A nanobody against Exosporium protein C

A phenylalanine on a loop of Exosporium protein C, from Bacillota, is the landmark of this site: all three binding loops (CDRs) of the starting nanobody touch it. Every effect described here comes from comparing predicted structures of the complex, so structures and outcomes alike are computed, not measured.

Target: MDIPENPGFTFQTILQVDVTTTIPGERVRLDSMIETLIDTFNAETLYTCRLTFRFTRTGDVQIIEADSHVINFVKPVGSSSVIIDIHNLTWTDIPPGPGTYTYSLEIRRGTGVFEFNIDRVLVLARSMDAIVFPPSP

Starting binder: QVQLVESGGGLVQPGGSLRLSCAASGFTFSNAQMNWYRQVPGQGLEWVTSIYTGGNTRYADSVKGRFTVSRDNPKSTVSLQMNSLKPEDTGVYYCMAAIFEGELTNHWGQGTQVTVSS

Numbering is sequential along each chain, not an antibody scheme. The landmark is target Phe116, with Asn117 beside it, and the binder also reaches target Phe41, Glu44, Leu46 and Asp119. Each trial edits the incumbent, the best design so far.

Trial 1 puts I99T and F100P in the binder's CDR3: a poorer predicted binder than the incumbent. Ile99 has no steady partner, but Phe100 lies against target Leu46, Asn72 and Phe116. Proline shortens that reach and constrains the backbone, perhaps explaining why the variant has no reliable pose.

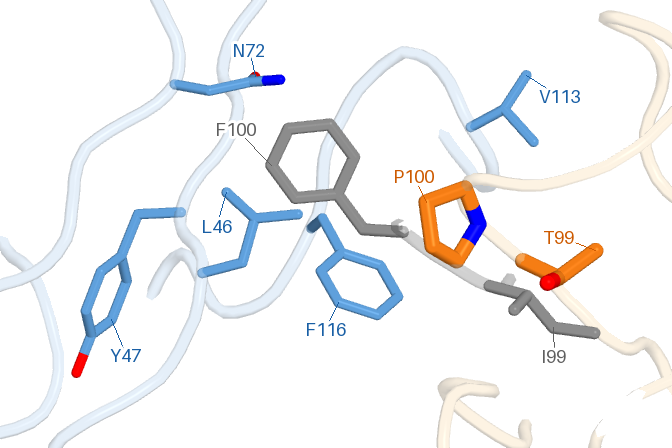
F100P and I99T near target Leu46, Asn72 and Phe116, with old side chains gray, new ones orange and target residues blue. Here and below, any dashes link polar atoms that lie close in one sampled model; the discussion ignores those that don't recur across predictions.

In trial 2, G54R and F100L seem to diminish predicted affinity. Gly54, in CDR2, hydrogen-bonds through its backbone to target Glu44. Arginine could complement that acid but adds bulk, while leucine keeps position 100 oily without a ring. The model cannot place the variant confidently.

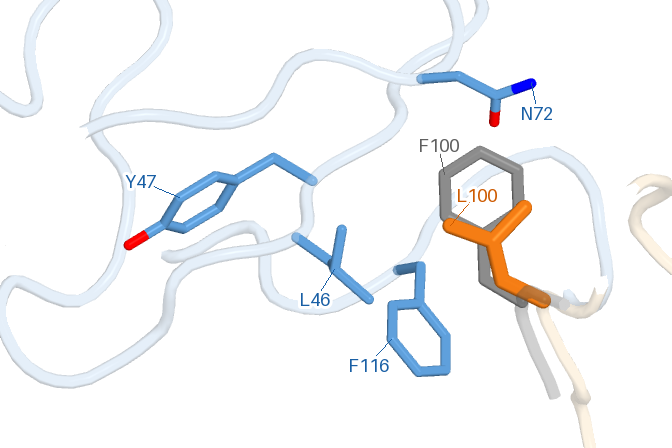
F100L beside target Leu46, Asn72 and Phe116.

For trial 3, Q33N and G54Y, the predicted outcome against the incumbent is a loss. Gln33, in CDR1, rests on target Phe116 and hydrogen-bonds to the Asn117 backbone. Asparagine may fall short, or tyrosine may crowd the approach to Glu44; the uncertain pose cannot say which.

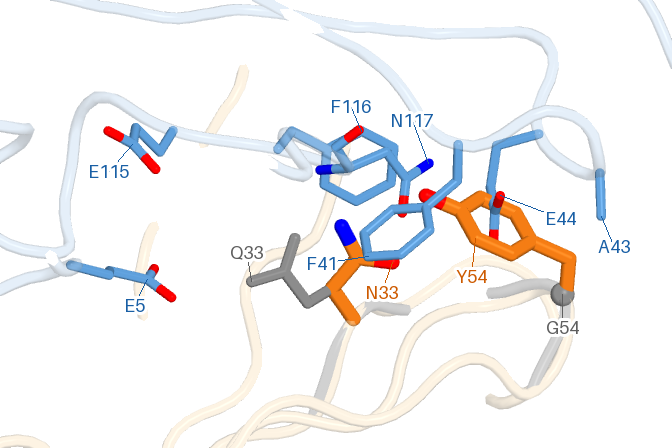
G54Y and Q33N laid onto the incumbent's pose, near target Glu44, Phe116 and Asn117.

Trial 4 brings I99P and F100W, and the expected effect on affinity is detrimental. Tryptophan offers target Leu46 and Phe116 a larger ring, while proline stiffens CDR3 next door. Either could disturb the fit, and no trustworthy pose emerges.

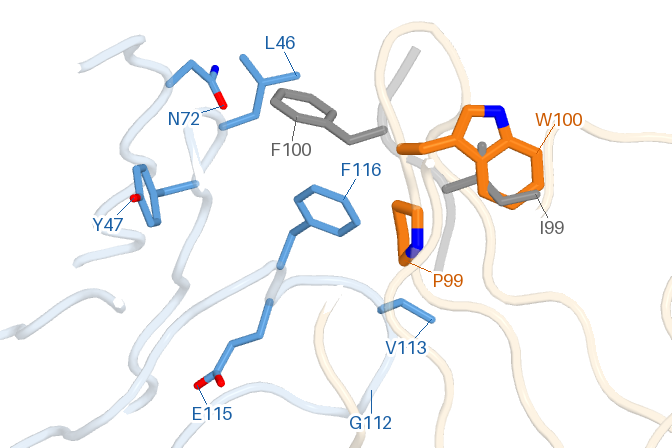
F100W and I99P laid onto the incumbent's pose, near target Leu46, Asn72 and Phe116.

Trial 5, with T53V and F100L, is predicted to bind less well than the incumbent. Thr53, in CDR2, touches target Phe116 and hydrogen-bonds to Asn117 through both backbone and side chain. Valine has a similar shape but no hydroxyl. The pose is unresolved, and leucine may share the blame.

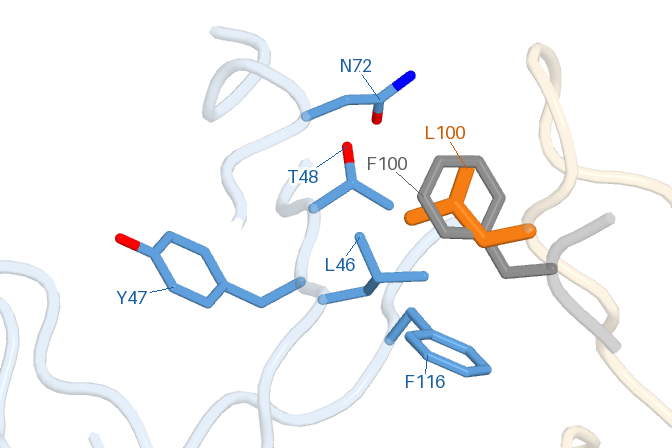
F100L near target Leu46, Thr48 and Phe116.

In trial 6, Q33W and L104I appear to weaken modelled binding. Leu104, in CDR3, nestles against target Thr48 and the stretch from Val113 to Phe116. Isoleucine branches closer to the backbone, and tryptophan replaces the slim amide that reaches Asn117. The model finds no convincing fit.

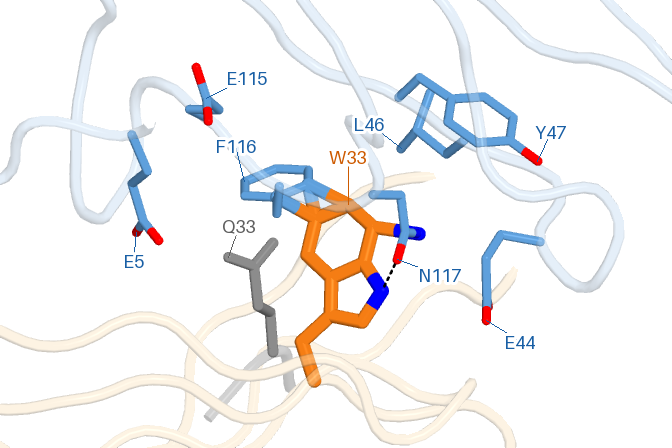
Q33W near target Glu44, Phe116 and Asn117.

Trial 7 makes R58Y and I99D, a predicted loss relative to the incumbent. Arg58, in CDR2, leans on target Phe41 and grips Asp119 by a salt bridge and a hydrogen bond to its backbone. Tyrosine cannot supply that charge, and aspartate adds an acid near an already acidic site. Placement becomes uncertain.

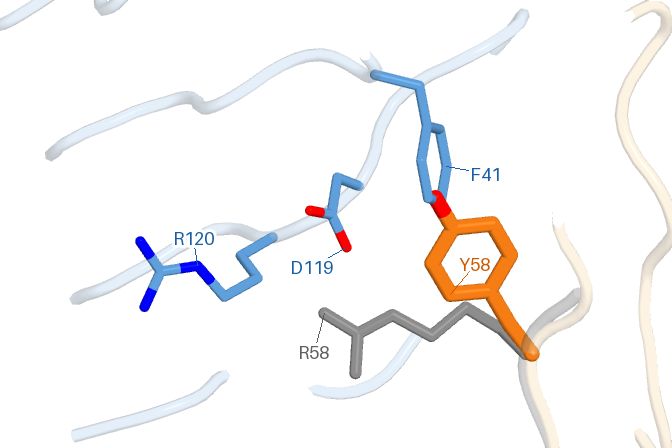
R58Y laid onto the incumbent's pose, near target Phe41, Asp119 and Arg120.

The expected effect of trial 8, S50T and Y52D in CDR2, is detrimental. Ser50 only grazes target Glu5, whereas Tyr52 lies against Phe41 and Asn117. A short, charged aspartate seems a poor substitute for that ring, though no firm pose confirms it.

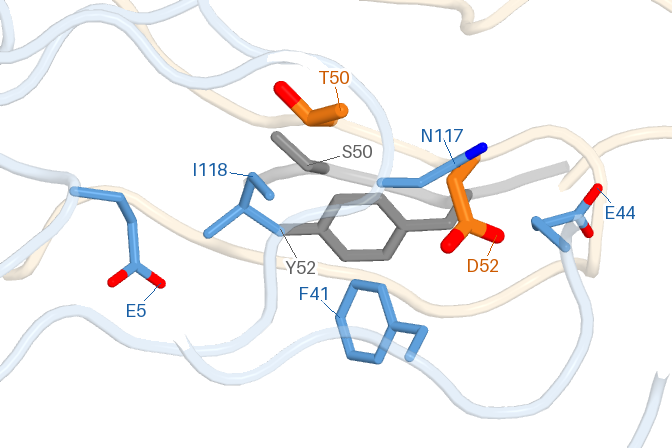
Y52D and S50T near target Glu5, Phe41 and Asn117.

Trial 9 introduces Y52F and L104Y, giving what is expected to be a weaker binder than the incumbent. Phenylalanine keeps a ring for target Phe41, dropping only the hydroxyl, while tyrosine may overfill the space by Thr48 and Phe114. With the pose in doubt, neither edit can be singled out.

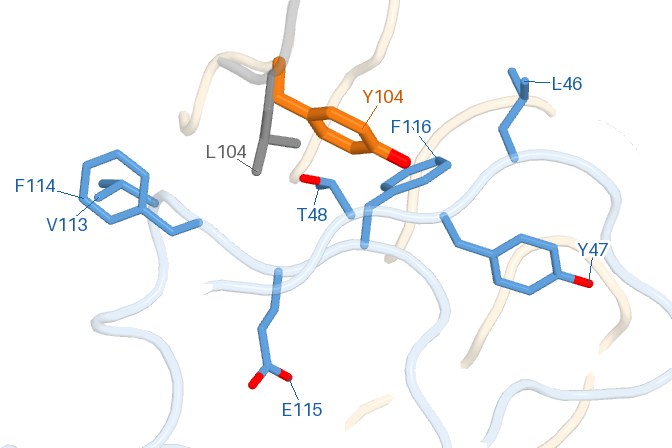
L104Y laid onto the incumbent's pose, near target Thr48, Phe114 and Phe116.

In trial 10, Y52H and G55I seem to lower predicted affinity. Histidine presents target Phe41 with a smaller, more polar ring. Gly55 hardly meets target Glu44, but glycine permits backbone turns that isoleucine resists, so CDR2 itself may suffer. The new contacts cannot be established.

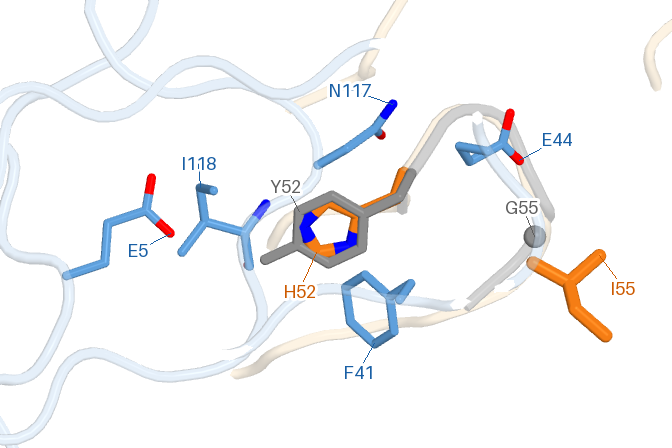
Y52H and G55I near target Phe41, Glu44 and Asn117.

Trial 11 pairs Y52W with T53E, and the computed outcome against the incumbent is a loss. Both original residues contact target Asn117. Tryptophan needs more room there, and glutamate could be repelled by target Glu44. The model settles on no dependable arrangement.

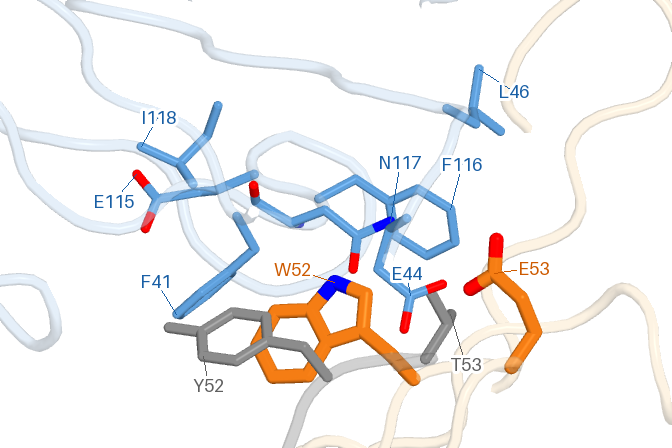
Y52W and T53E near target Phe41, Glu44 and Asn117.

For trial 12, T53V and F100V, the expected effect on affinity is unfavorable. The hydroxyl that bonds to target Asn117 is removed again, and valine may be too short to span Leu46 and Phe116. The pose remains unclear.

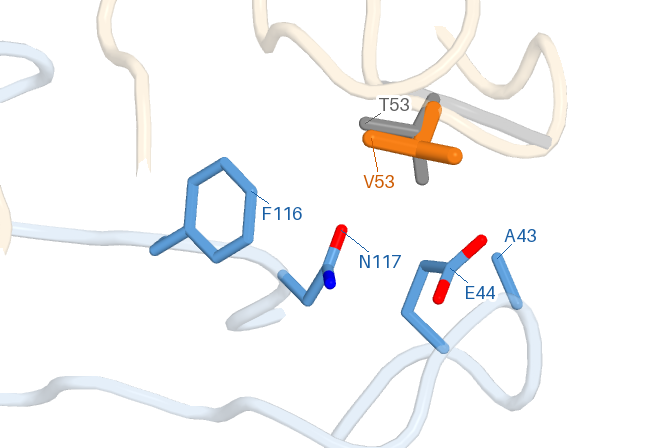
T53V near target Glu44, Phe116 and Asn117.

Trial 13 puts T57I and R58K in CDR2: a better predicted binder than the incumbent. Position 57 has no steady partner before or after. Lys58 preserves arginine's contacts with target Phe41 and Asp119 and adds a salt bridge to Glu5, plausibly outweighing the like charge of nearby target Arg109. Elsewhere, binder Tyr37 gains target Pro7 and Phe100 gains Thr48, while binder Trp47 leaves Asn6. Both edits carry forward.

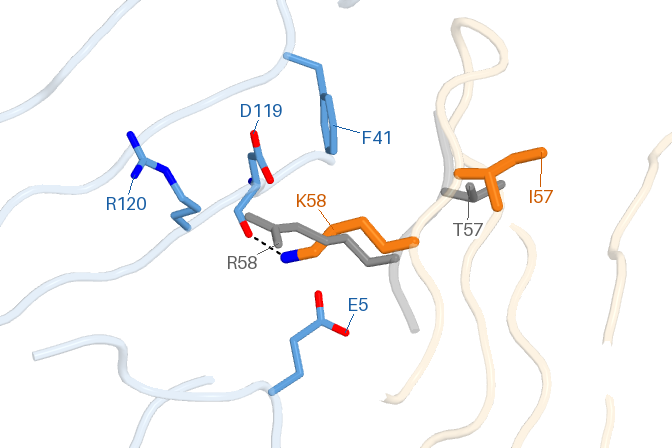
R58K and T57I near target Glu5, Phe41 and Asp119.

In trial 14, N56L and F100Y seem to diminish predicted affinity sharply. Asn56, in CDR2, rests on target Phe41, which might seem to welcome leucine. Tyrosine pushes a hydroxyl toward the largely nonpolar patch around target Leu46 and Phe116, a possible cost, but there is no credible pose to check.

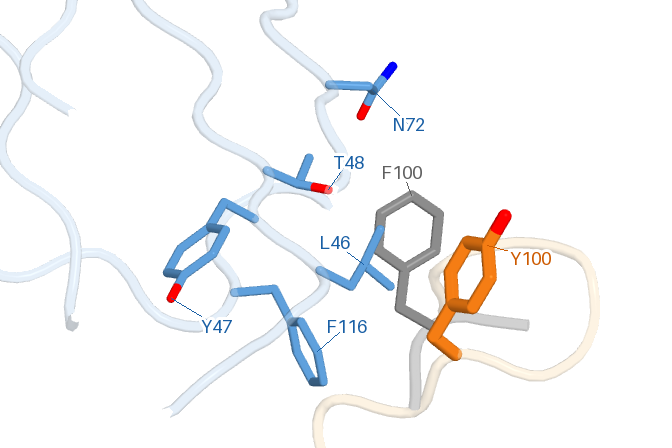
F100Y near target Leu46, Thr48, Asn72 and Phe116.

For trial 15, N31K and G102T, the predicted outcome against the incumbent is a gain. Position 31, in CDR1, only brushes target Phe116 before and after, and position 102, in CDR3, has no steady partner either way. The contacts do not explain this result. Both edits are kept.

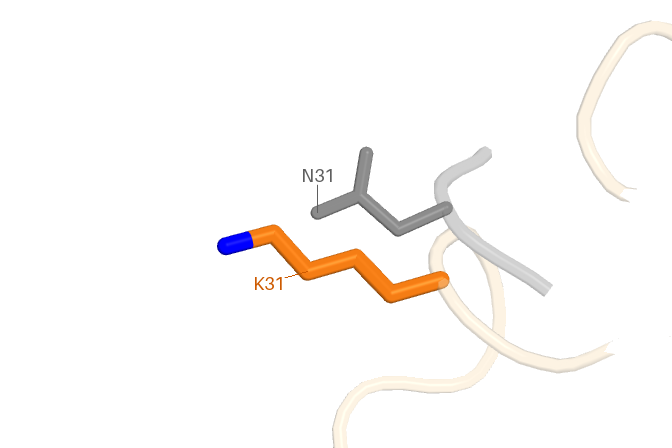
N31K, with no target residue close enough to be drawn.

Trial 16 brings F100M and N106L to CDR3, and the expected effect on affinity is beneficial. Flexible, nonpolar Met100 retains target Leu46, Thr48 and Phe116 but releases Asn72. Leu106 still packs against target Val113, without asparagine's hydrogen bond to its backbone; binder Tyr37 now makes such a bond. Binder Lys31 gains a salt bridge to target Glu44 as Gly54 loses its bond there, and binder Glu46 meets target Pro7. The gain may reflect this wider resettling, and the pair joins the incumbent.

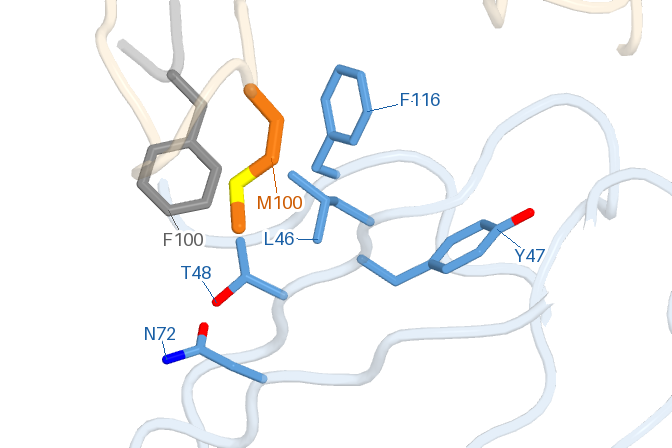
F100M near target Leu46, Thr48 and Phe116.

Trial 17, with K31R and G54Q, is predicted to bind far less well than the incumbent. Arg31 keeps the salt bridge to target Glu44. Gln54 packs against target Ala43, which glycine scarcely touched, and hydrogen-bonds to its backbone. Yet binder Thr53 loses its packing on target Phe116, and binder Tyr37 and Trp47 lose hydrogen bonds to the backbones of target Gly112 and Pro7. A new local contact may come at the expense of the overall fit.

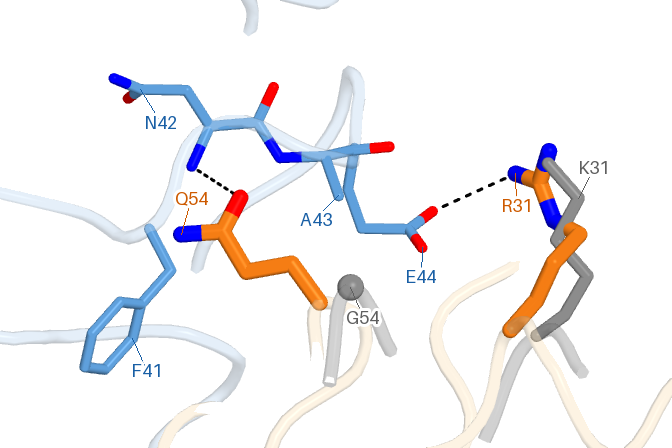
G54Q and K31R near target Ala43 and Glu44.

In trial 18, Y52T and K58D appear to weaken modelled binding greatly. Threonine removes the ring that lies on target Phe41 and Asn117, and aspartate sets a negative charge where lysine bridged Glu5 and Asp119. Lost packing and repulsion are both plausible, and the model offers no secure pose.

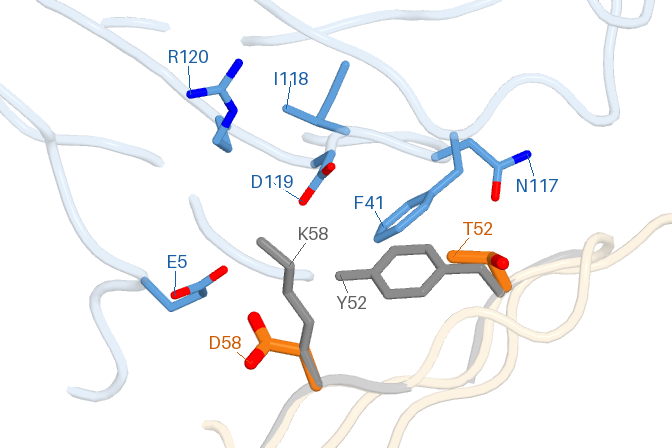
K58D and Y52T laid onto the incumbent's pose, near target Glu5, Phe41 and Asp119.

The best design is that of trial 16, carrying N31K, T57I, R58K, F100M, G102T and N106L. It is predicted to bind far better than the start, with a moderately confident interface.

Final binder: QVQLVESGGGLVQPGGSLRLSCAASGFTFSKAQMNWYRQVPGQGLEWVTSIYTGGNIKYADSVKGRFTVSRDNPKSTVSLQMNSLKPEDTGVYYCMAAIMETELTLHWGQGTQVTVSS

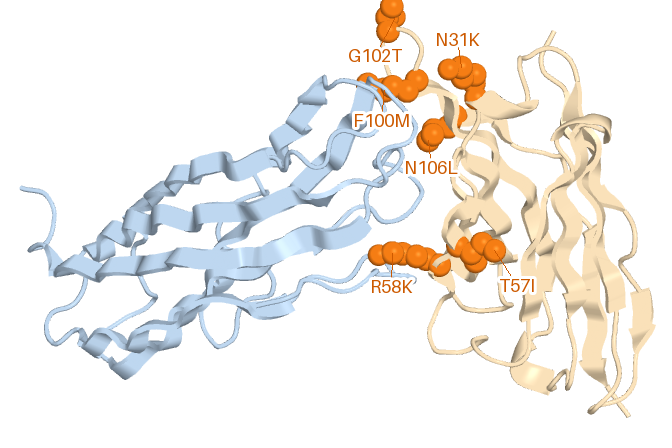
The final complex, target pale blue and binder pale orange, with side chains that differ from the start as orange spheres.

Because edits came in pairs, what this target wants is inferred. The predictions favor nonpolar binder side chains on the target's patch of Leu46, Thr48, Val113, Phe114 and Phe116: methionine at 100, and leucine at 104 and 106. They favor Gln33 and Thr53 for hydrogen bonds at target Asn117, Tyr52 and Asn56 against Phe41, and lysines at 31 and 58 facing Glu44 and the Glu5 and Asp119 pair. The binder's framework matters too, with Tyr37 bonding to the target backbone from Thr111 to Val113, and Trp47 holding Pro7.

The predictions discourage acids at binder positions 52, 53 and 58, proline at 99 or 100, and side chains in place of Gly54. Every pair that alters Gln33, Tyr52, Thr53 or Leu104 also fares worse, and at position 100 hydrophobicity alone is no guarantee, since methionine is the only replacement found in a favored design.